User: What surface of Replication protein P does this nanobody cover? Here are the sequences.

Target: MNSKLHQAEIIKLLTPYLSLFPHSKVDSLGLVIYAKSLTELSLAQIEVAMLKLIRKVDFFPTVHQIFEEAKNLDELVNEKSLPTAEEAWGEAMEQVRKNHIYKEWQYSCDEVKEAVKLFGITELCSLKSEEVGIARAQFTKFYNSVVKRNEDKILNGQILASLPEKTLKDLKERKQSSLIQVKDILKSLKNKK

Starting nanobody: EVQLQASGGGLVQAGGSLRLSCAASGSVLHIFSNAWYRQSPGKERELVAKSDHLGTTYADSVKGRFTISNDAAKNTVDLQMNSLKPEDTAVYYCNALILADYDDDLAVVDVWGQGTQVTVSS

Backbone model:
């Protein structure tokens, strides 16, 4: 409900920054799209991100640049962040030591839990000392993949929630079409004259 | 429904001053730009002054004599007119590019006020 007012405040916040980038082609309608795309961020996050970005970029910052800068700021300010891959590995090894296969494991977040499930509790518990380095590397890959996938899910969900119903219908129809093989696309191109 | 109301016109002697005001009302969420135009009988409407995020722009015929200013808290834009000349006699119109609340979405709208007569006697 309040997302429309929040988007208007984002537009108000971003408008003065346009004067710092006279060669950029972002206009009033472009700012509406920016605001819809940035709805999940607070005004404070956006403002601090913009203040840092104007020192780093030659053109008006993209939505991506604003998100990345705001995400980095949240990690610094709130001190609530996902474990690093090394911390997640240490967490799993502590669970091996404390609980092994005999007790339920406790996790700091779902991402660590998913990475442990991908690797396997039994496999973690039966590692030989010469296997630990390889296992840590593989666990790190699983953990990093899980973190990235969950970030993408959150972003995509917020984008879809902000779209008009007609646009959602069109995107769902395209998704079904993308399950069709490349052959259908090539057939369409071949028939054009 | 967004509306603009211009006020402050009147009759003044050459060399005198007037202050025009343009107030926005309705579902105004943000104002991207404000402008003042004028139109004399038998002539086309011309831009007098414009204010946006890039700053201000004035017609050559009014530079140094007219000043546009904003009051964001009151949603008003004023045009201070000094050293008025008979050729400044016209109907003055305010215009704004506005972000408005429209059917549960945002719309960018180009809105015009009704004119206010300025007459400069010699």

Reply: It covers a mostly helical surface near the target's N-terminus, where Ala8, Ile11, Leu18, Leu29 and Val32 lie among polar Thr15, Ser19 and Ser28 and charged Lys4, Lys12 and Lys36. All three CDR loops reach it. Numbering is sequential along each chain and follows no antibody scheme. Every structure and every effect on binding here is computed, not measured.

User: What does F32Y+L99I do to the starting design?

Reply: It is predicted to destabilize the complex severely. The binder's Phe32, in CDR1, rests against target Ile11 and Ser28, and its Leu99, in CDR3, against Ala8 and Ile11. With an added hydroxyl on one and earlier branching on the other, no reliable pose emerges. This step cannot separate the two edits, and the start remains the working design.

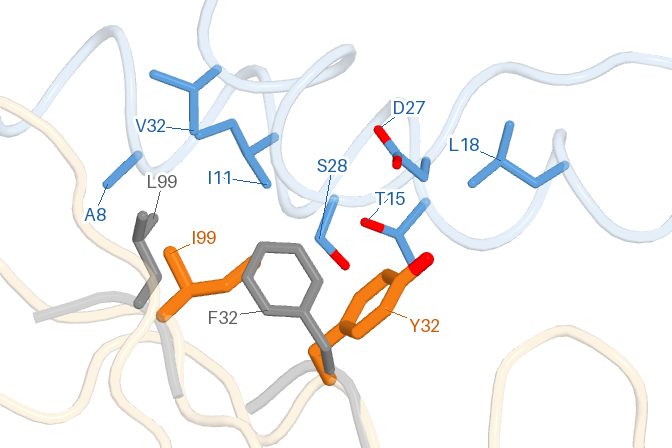
F32Y+L99I is laid onto the earlier pose near target Ala8, Ile11 and Ser28, with old side chains gray, new ones orange and target residues blue. In every panel, a dashed line is a polar contact in that particular model; the text goes by what most predictions agree on, which may be fewer bonds.

User: What about L29F+D105V?

Reply: The pair is predicted to be harmless, with no real gain, and is not kept. In CDR1, Phe29 retains leucine's contact with target Ala8, reaches Leu5 and forms a backbone hydrogen bond with Lys12. In CDR3, Val105 gives up aspartate's salt bridge to target Lys36 and finds no lasting partner. The binder's Leu106 also trades Val32 for Gln7 and Ala8. Gains and losses may cancel.

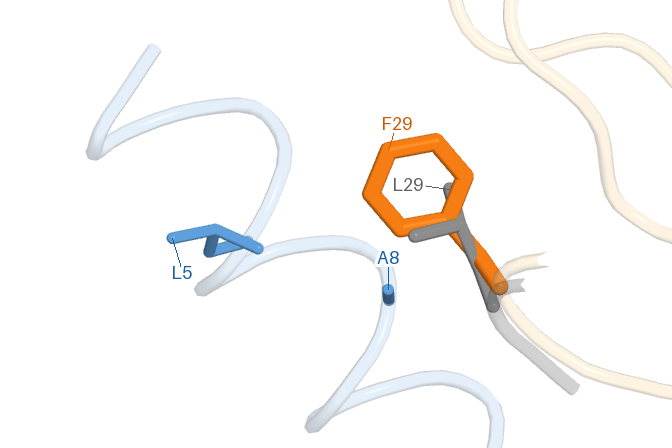
L29F is shown beside target Leu5 and Ala8.

User: And D105E?

Reply: This variant is predicted to bind more weakly and is dropped. The binder's Asp105 pairs with target Lys36, whereas the glutamate version has no dependable pose. The charge is unchanged, so the longer side chain may fit poorly, though no new contacts are available to check that.

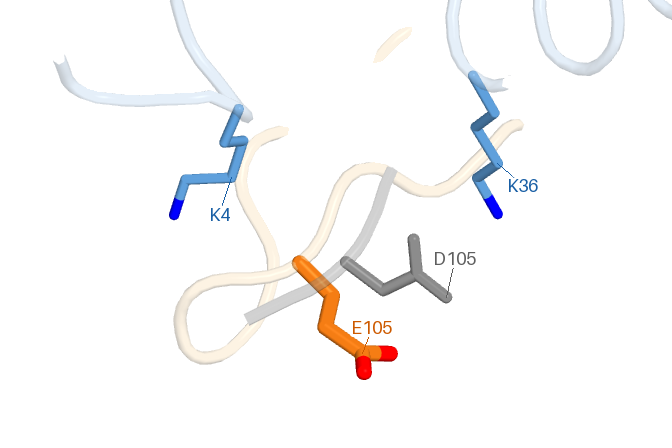
D105E appears with target Lys4 and Lys36.

User: How does F32Q fare?

Reply: It is predicted to be very harmful. A flexible polar amide replaces the binder's ring against target Ile11 and Ser28, and the complex can no longer be placed with confidence. The spot probably needs a broad nonpolar surface, so Phe32 stays.

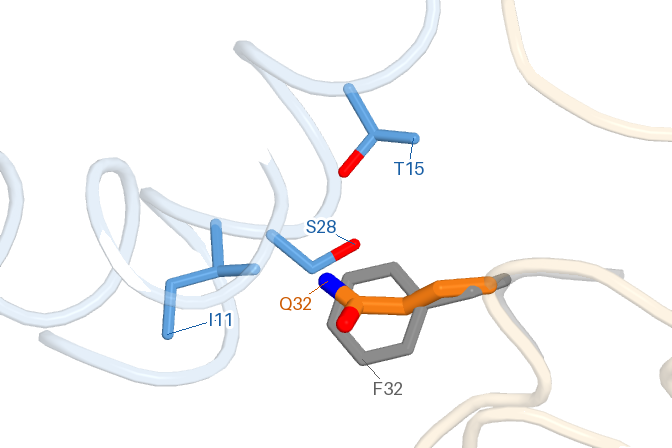
F32Q is drawn with target Ile11, Thr15 and Ser28.

User: What happens with L106I in CDR3?

Reply: It is predicted to stabilize the complex and enters the working design. The binder's Ile106 lies against target Lys4 and Val32, just as leucine does, while His53 and Leu54 in CDR2 lose touch with target Ser19. These contacts do not explain the gain. Isoleucine's branching may simply suit the local shape.

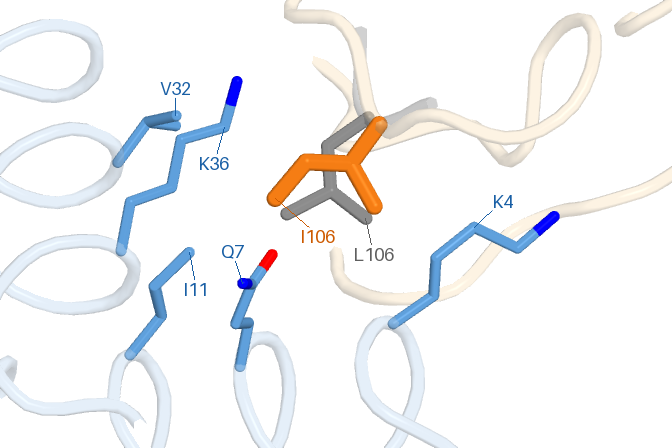
L106I is shown among target Lys4, Val32 and Lys36.

User: What does D104L do on that background?

Reply: Binding is predicted to be weaker, so the edit is set aside. The binder's Asp104, initially salt-bridged to target Lys4, only grazes it in the working design, and leucine makes no persistent contact. A greasy side chain may be poorly suited to this apparently exposed part of CDR3.

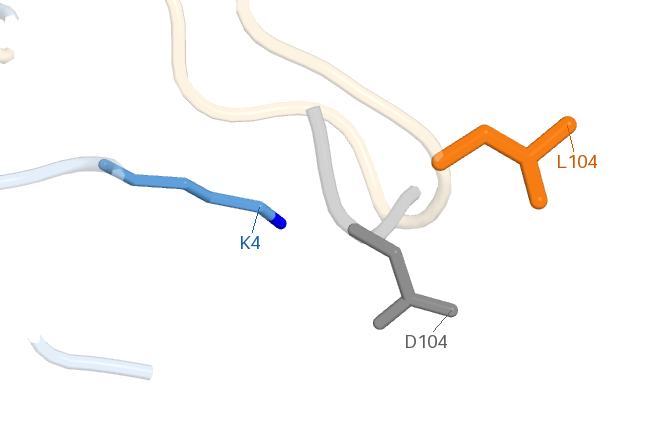
D104L is drawn with target Lys4.

User: And F32Y by itself?

Reply: It is predicted to destabilize the complex greatly and is discarded. The binder's phenylalanine sits against target Ile11 and Ser28, but tyrosine yields no trustworthy pose. One hydroxyl is therefore enough, perhaps because it crowds the site or is costly to bury.

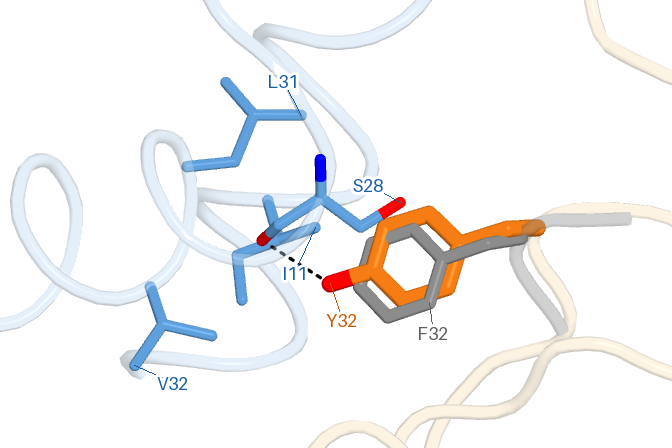
F32Y is shown with target Ile11, Ser28, Leu31 and Val32.

User: What about L99S?

Reply: The variant is predicted to bind far more weakly. The binder's Leu99 covers target Ala8 and Ile11, and with serine no convincing pose remains. A small polar side chain presumably leaves that nonpolar patch unfilled. Leucine is retained.

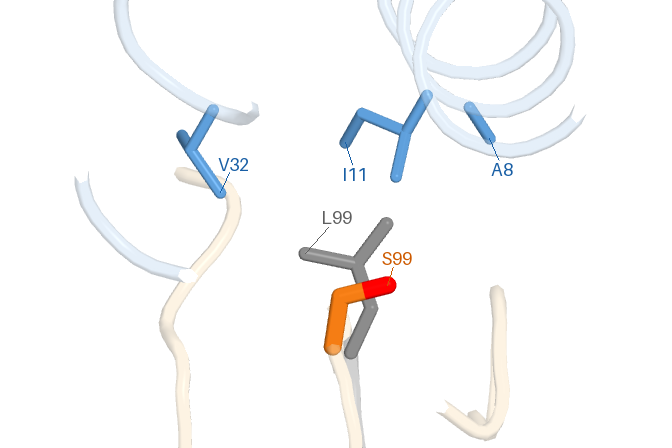
L99S appears beside target Ala8, Ile11 and Val32.

User: How about D104E?

Reply: It is predicted to be harmless but no better, and is not adopted. Glutamate brushes target Lys4 as lightly as aspartate does, while the binder's His53 loses contact with Leu18. Unlike leucine, this residue stays polar, which may be what the position mainly needs.

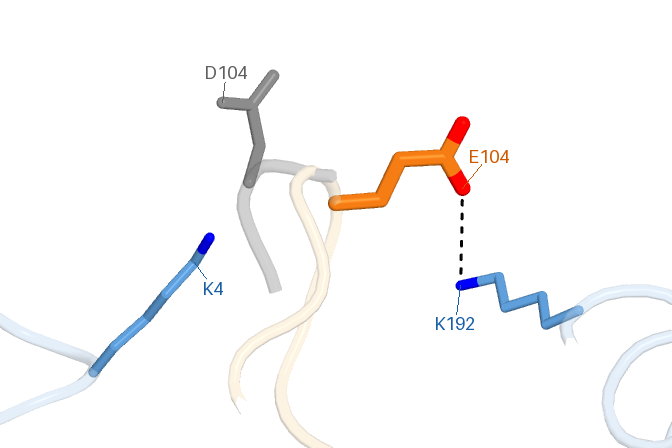
D104E is drawn with target Lys4 and Lys192.

User: What does L97N do in CDR3?

Reply: It is predicted to be helpful and joins Ile106 in the working design. Leucine hardly reaches target Ser28, whereas asparagine forms a hydrogen bond with it. Elsewhere, the binder's Phe32 gains target Leu31, Leu54 regains Ser19, and Ile106 reaches Lys36. Giving the serine a polar partner plausibly helps the surrounding loops settle.

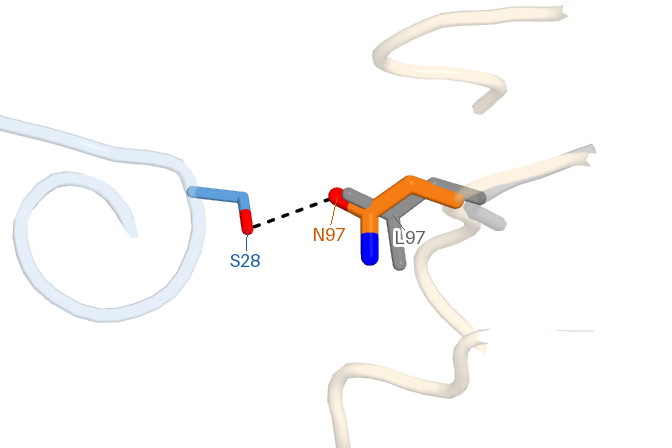
L97N is shown next to target Ser28.

User: And F32Y+D105N?

Reply: Together they are predicted to be very harmful, and neither is kept. The binder's Tyr32 still meets target Ile11 and Ser28 and hydrogen bonds to the Ser28 backbone, but loses Leu31. Asn105 turns the Lys36 salt bridge into a neutral hydrogen bond, and binder Leu54 leaves Ser19. Tyrosine's earlier result makes it the likelier cause, although asparagine may contribute.

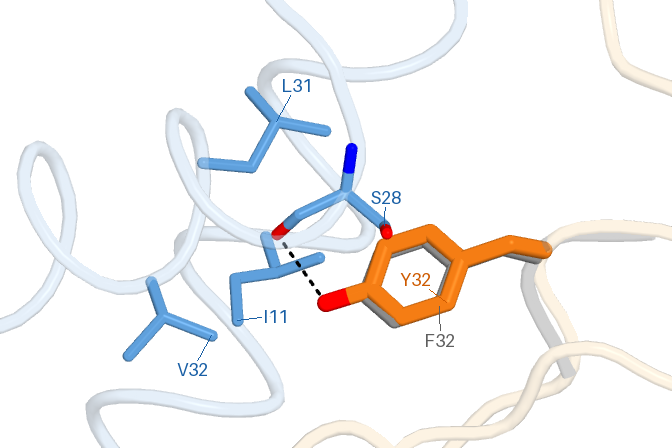
F32Y is drawn among target Ile11, Ser28, Leu31 and Val32.

User: What about H30F+D104Q?

Reply: This variant is predicted to bind more tightly, and both edits carry forward. In CDR1, His30 touches only target Lys12, while phenylalanine spreads across Ile11, Lys12 and Thr15. The binder's Gln104 skims Lys4 much as aspartate does. Broader nonpolar coverage of the helix is a plausible explanation, but neither edit is tested alone.

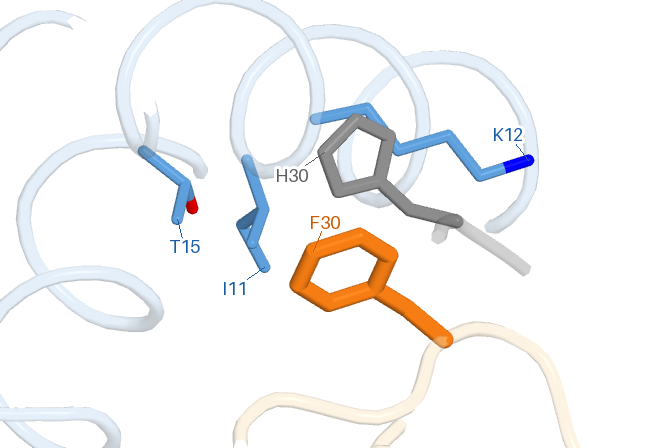
H30F is shown against target Ile11, Lys12 and Thr15.

User: How does D101Y fare in CDR3?

Reply: It is predicted to stabilize the complex, and the working design takes it on. The binder's Asp101 forms a salt bridge with target Lys4, whereas tyrosine lies against that lysine. Binder Asp105 now also contacts Lys4 and pairs with its charge, and Leu29 gains a backbone hydrogen bond with Lys12. Leu54 loses Ser19, and Asp103 loses a backbone hydrogen bond with Lys4. The lysine seems well served by a ring along its carbon chain and an acid at its tip.

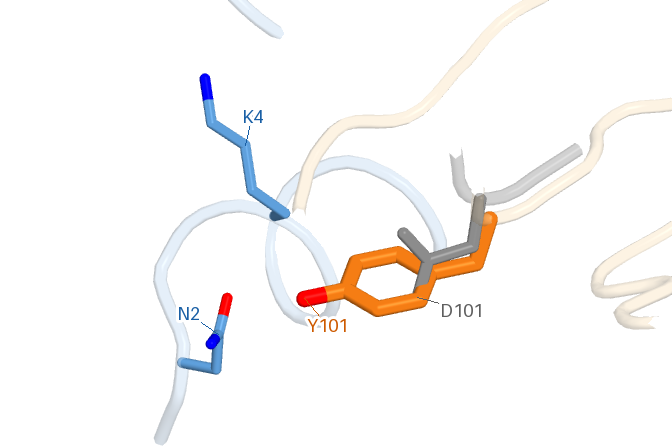
D101Y appears with target Asn2 and Lys4.

User: What happens with Y101D+D105E?

Reply: The pair is predicted to destabilize the complex and is not taken up. The binder's Asp101 restores its salt bridge to target Lys4, but Glu105 holds only Lys36, where aspartate engages both lysines. Binder Tyr102 and Asp103 gain backbone hydrogen bonds with Lys4, while Leu29 loses its bond with Lys12. Earlier single edits favor tyrosine at 101 and aspartate at 105, so both changes probably contribute.

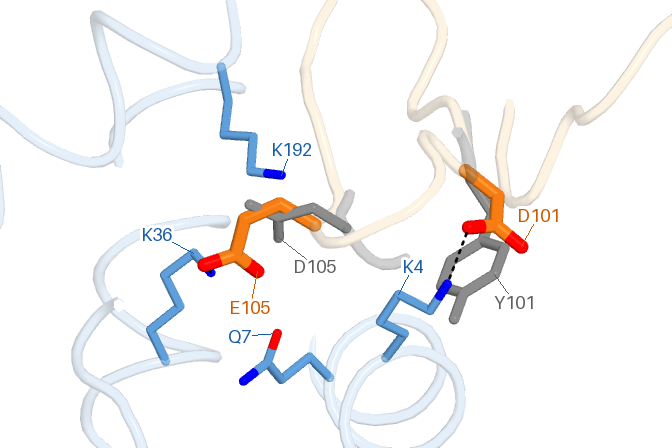
Y101D+D105E is shown near target Lys4, Gln7 and Lys36, with the old binder laid onto the new pose.

User: And L99I+Q104E?

Reply: Binding is predicted to be much weaker, so the working design stands. The binder's Ile99 keeps target Ile11 but exchanges Ala8 for Ser28, while Glu104, like glutamine, scarcely meets Lys4. Binder Phe32 loses Ile11 and gains Leu18, and Tyr101 reaches Met1. Leu29 loses its Lys12 hydrogen bond, and Asp105 no longer nestles against Lys4. Since glutamate at 104 is tolerated earlier, isoleucine disturbing the central packing is the likelier cause, though it is never tested alone.

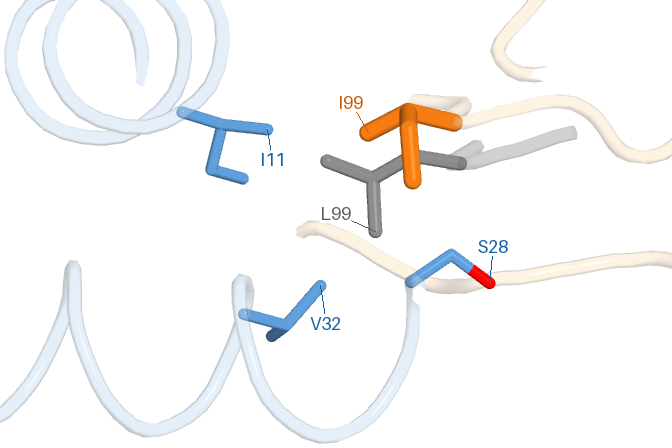
L99I is drawn with target Ile11, Ser28 and Val32, with the old binder laid onto the new pose.

User: Which design comes out best overall?

Reply: The one carrying H30F+L97N+D101Y+D104Q+L106I. It is predicted to bind far more tightly than the start, with a confidently modelled interface.

Final nanobody: EVQLQASGGGLVQAGGSLRLSCAASGSVLFIFSNAWYRQSPGKERELVAKSDHLGTTYADSVKGRFTISNDAAKNTVDLQMNSLKPEDTAVYYCNANILAYYDQDIAVVDVWGQGTQVTVSS

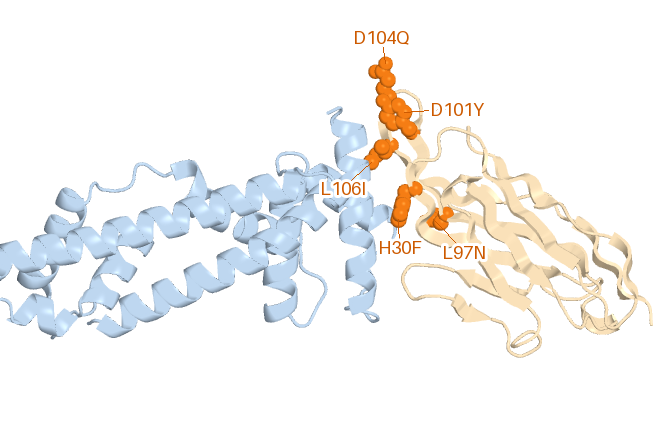
The whole final complex shows the target in pale blue and the binder in pale orange, with side chains that differ from the start as orange spheres.

User: What does this target want from a binder?

Reply: The predictions favor a closely fitted nonpolar center around target Ile11. Binder Phe32 covers Ile11, Ser28 and Leu31, and Leu99 covers Ala8 and Ile11. Phe30 extends that coverage along the helix, though its benefit is seen only together with Gln104. Isoleucine is preferred to leucine at 106, against target Lys4 and Val32.

Around that center, they favor asparagine at binder position 97 to hydrogen bond with target Ser28, tyrosine at 101 against Lys4, and a short acid at 105 that reaches both Lys4 and Lys36. Position 104 makes little contact and seems best kept polar.

They disfavor tyrosine or glutamine at 32, serine and probably isoleucine at 99, leucine at 104 and glutamate at 105. On this surface, even an added hydroxyl or a slightly longer side chain can weaken predicted binding.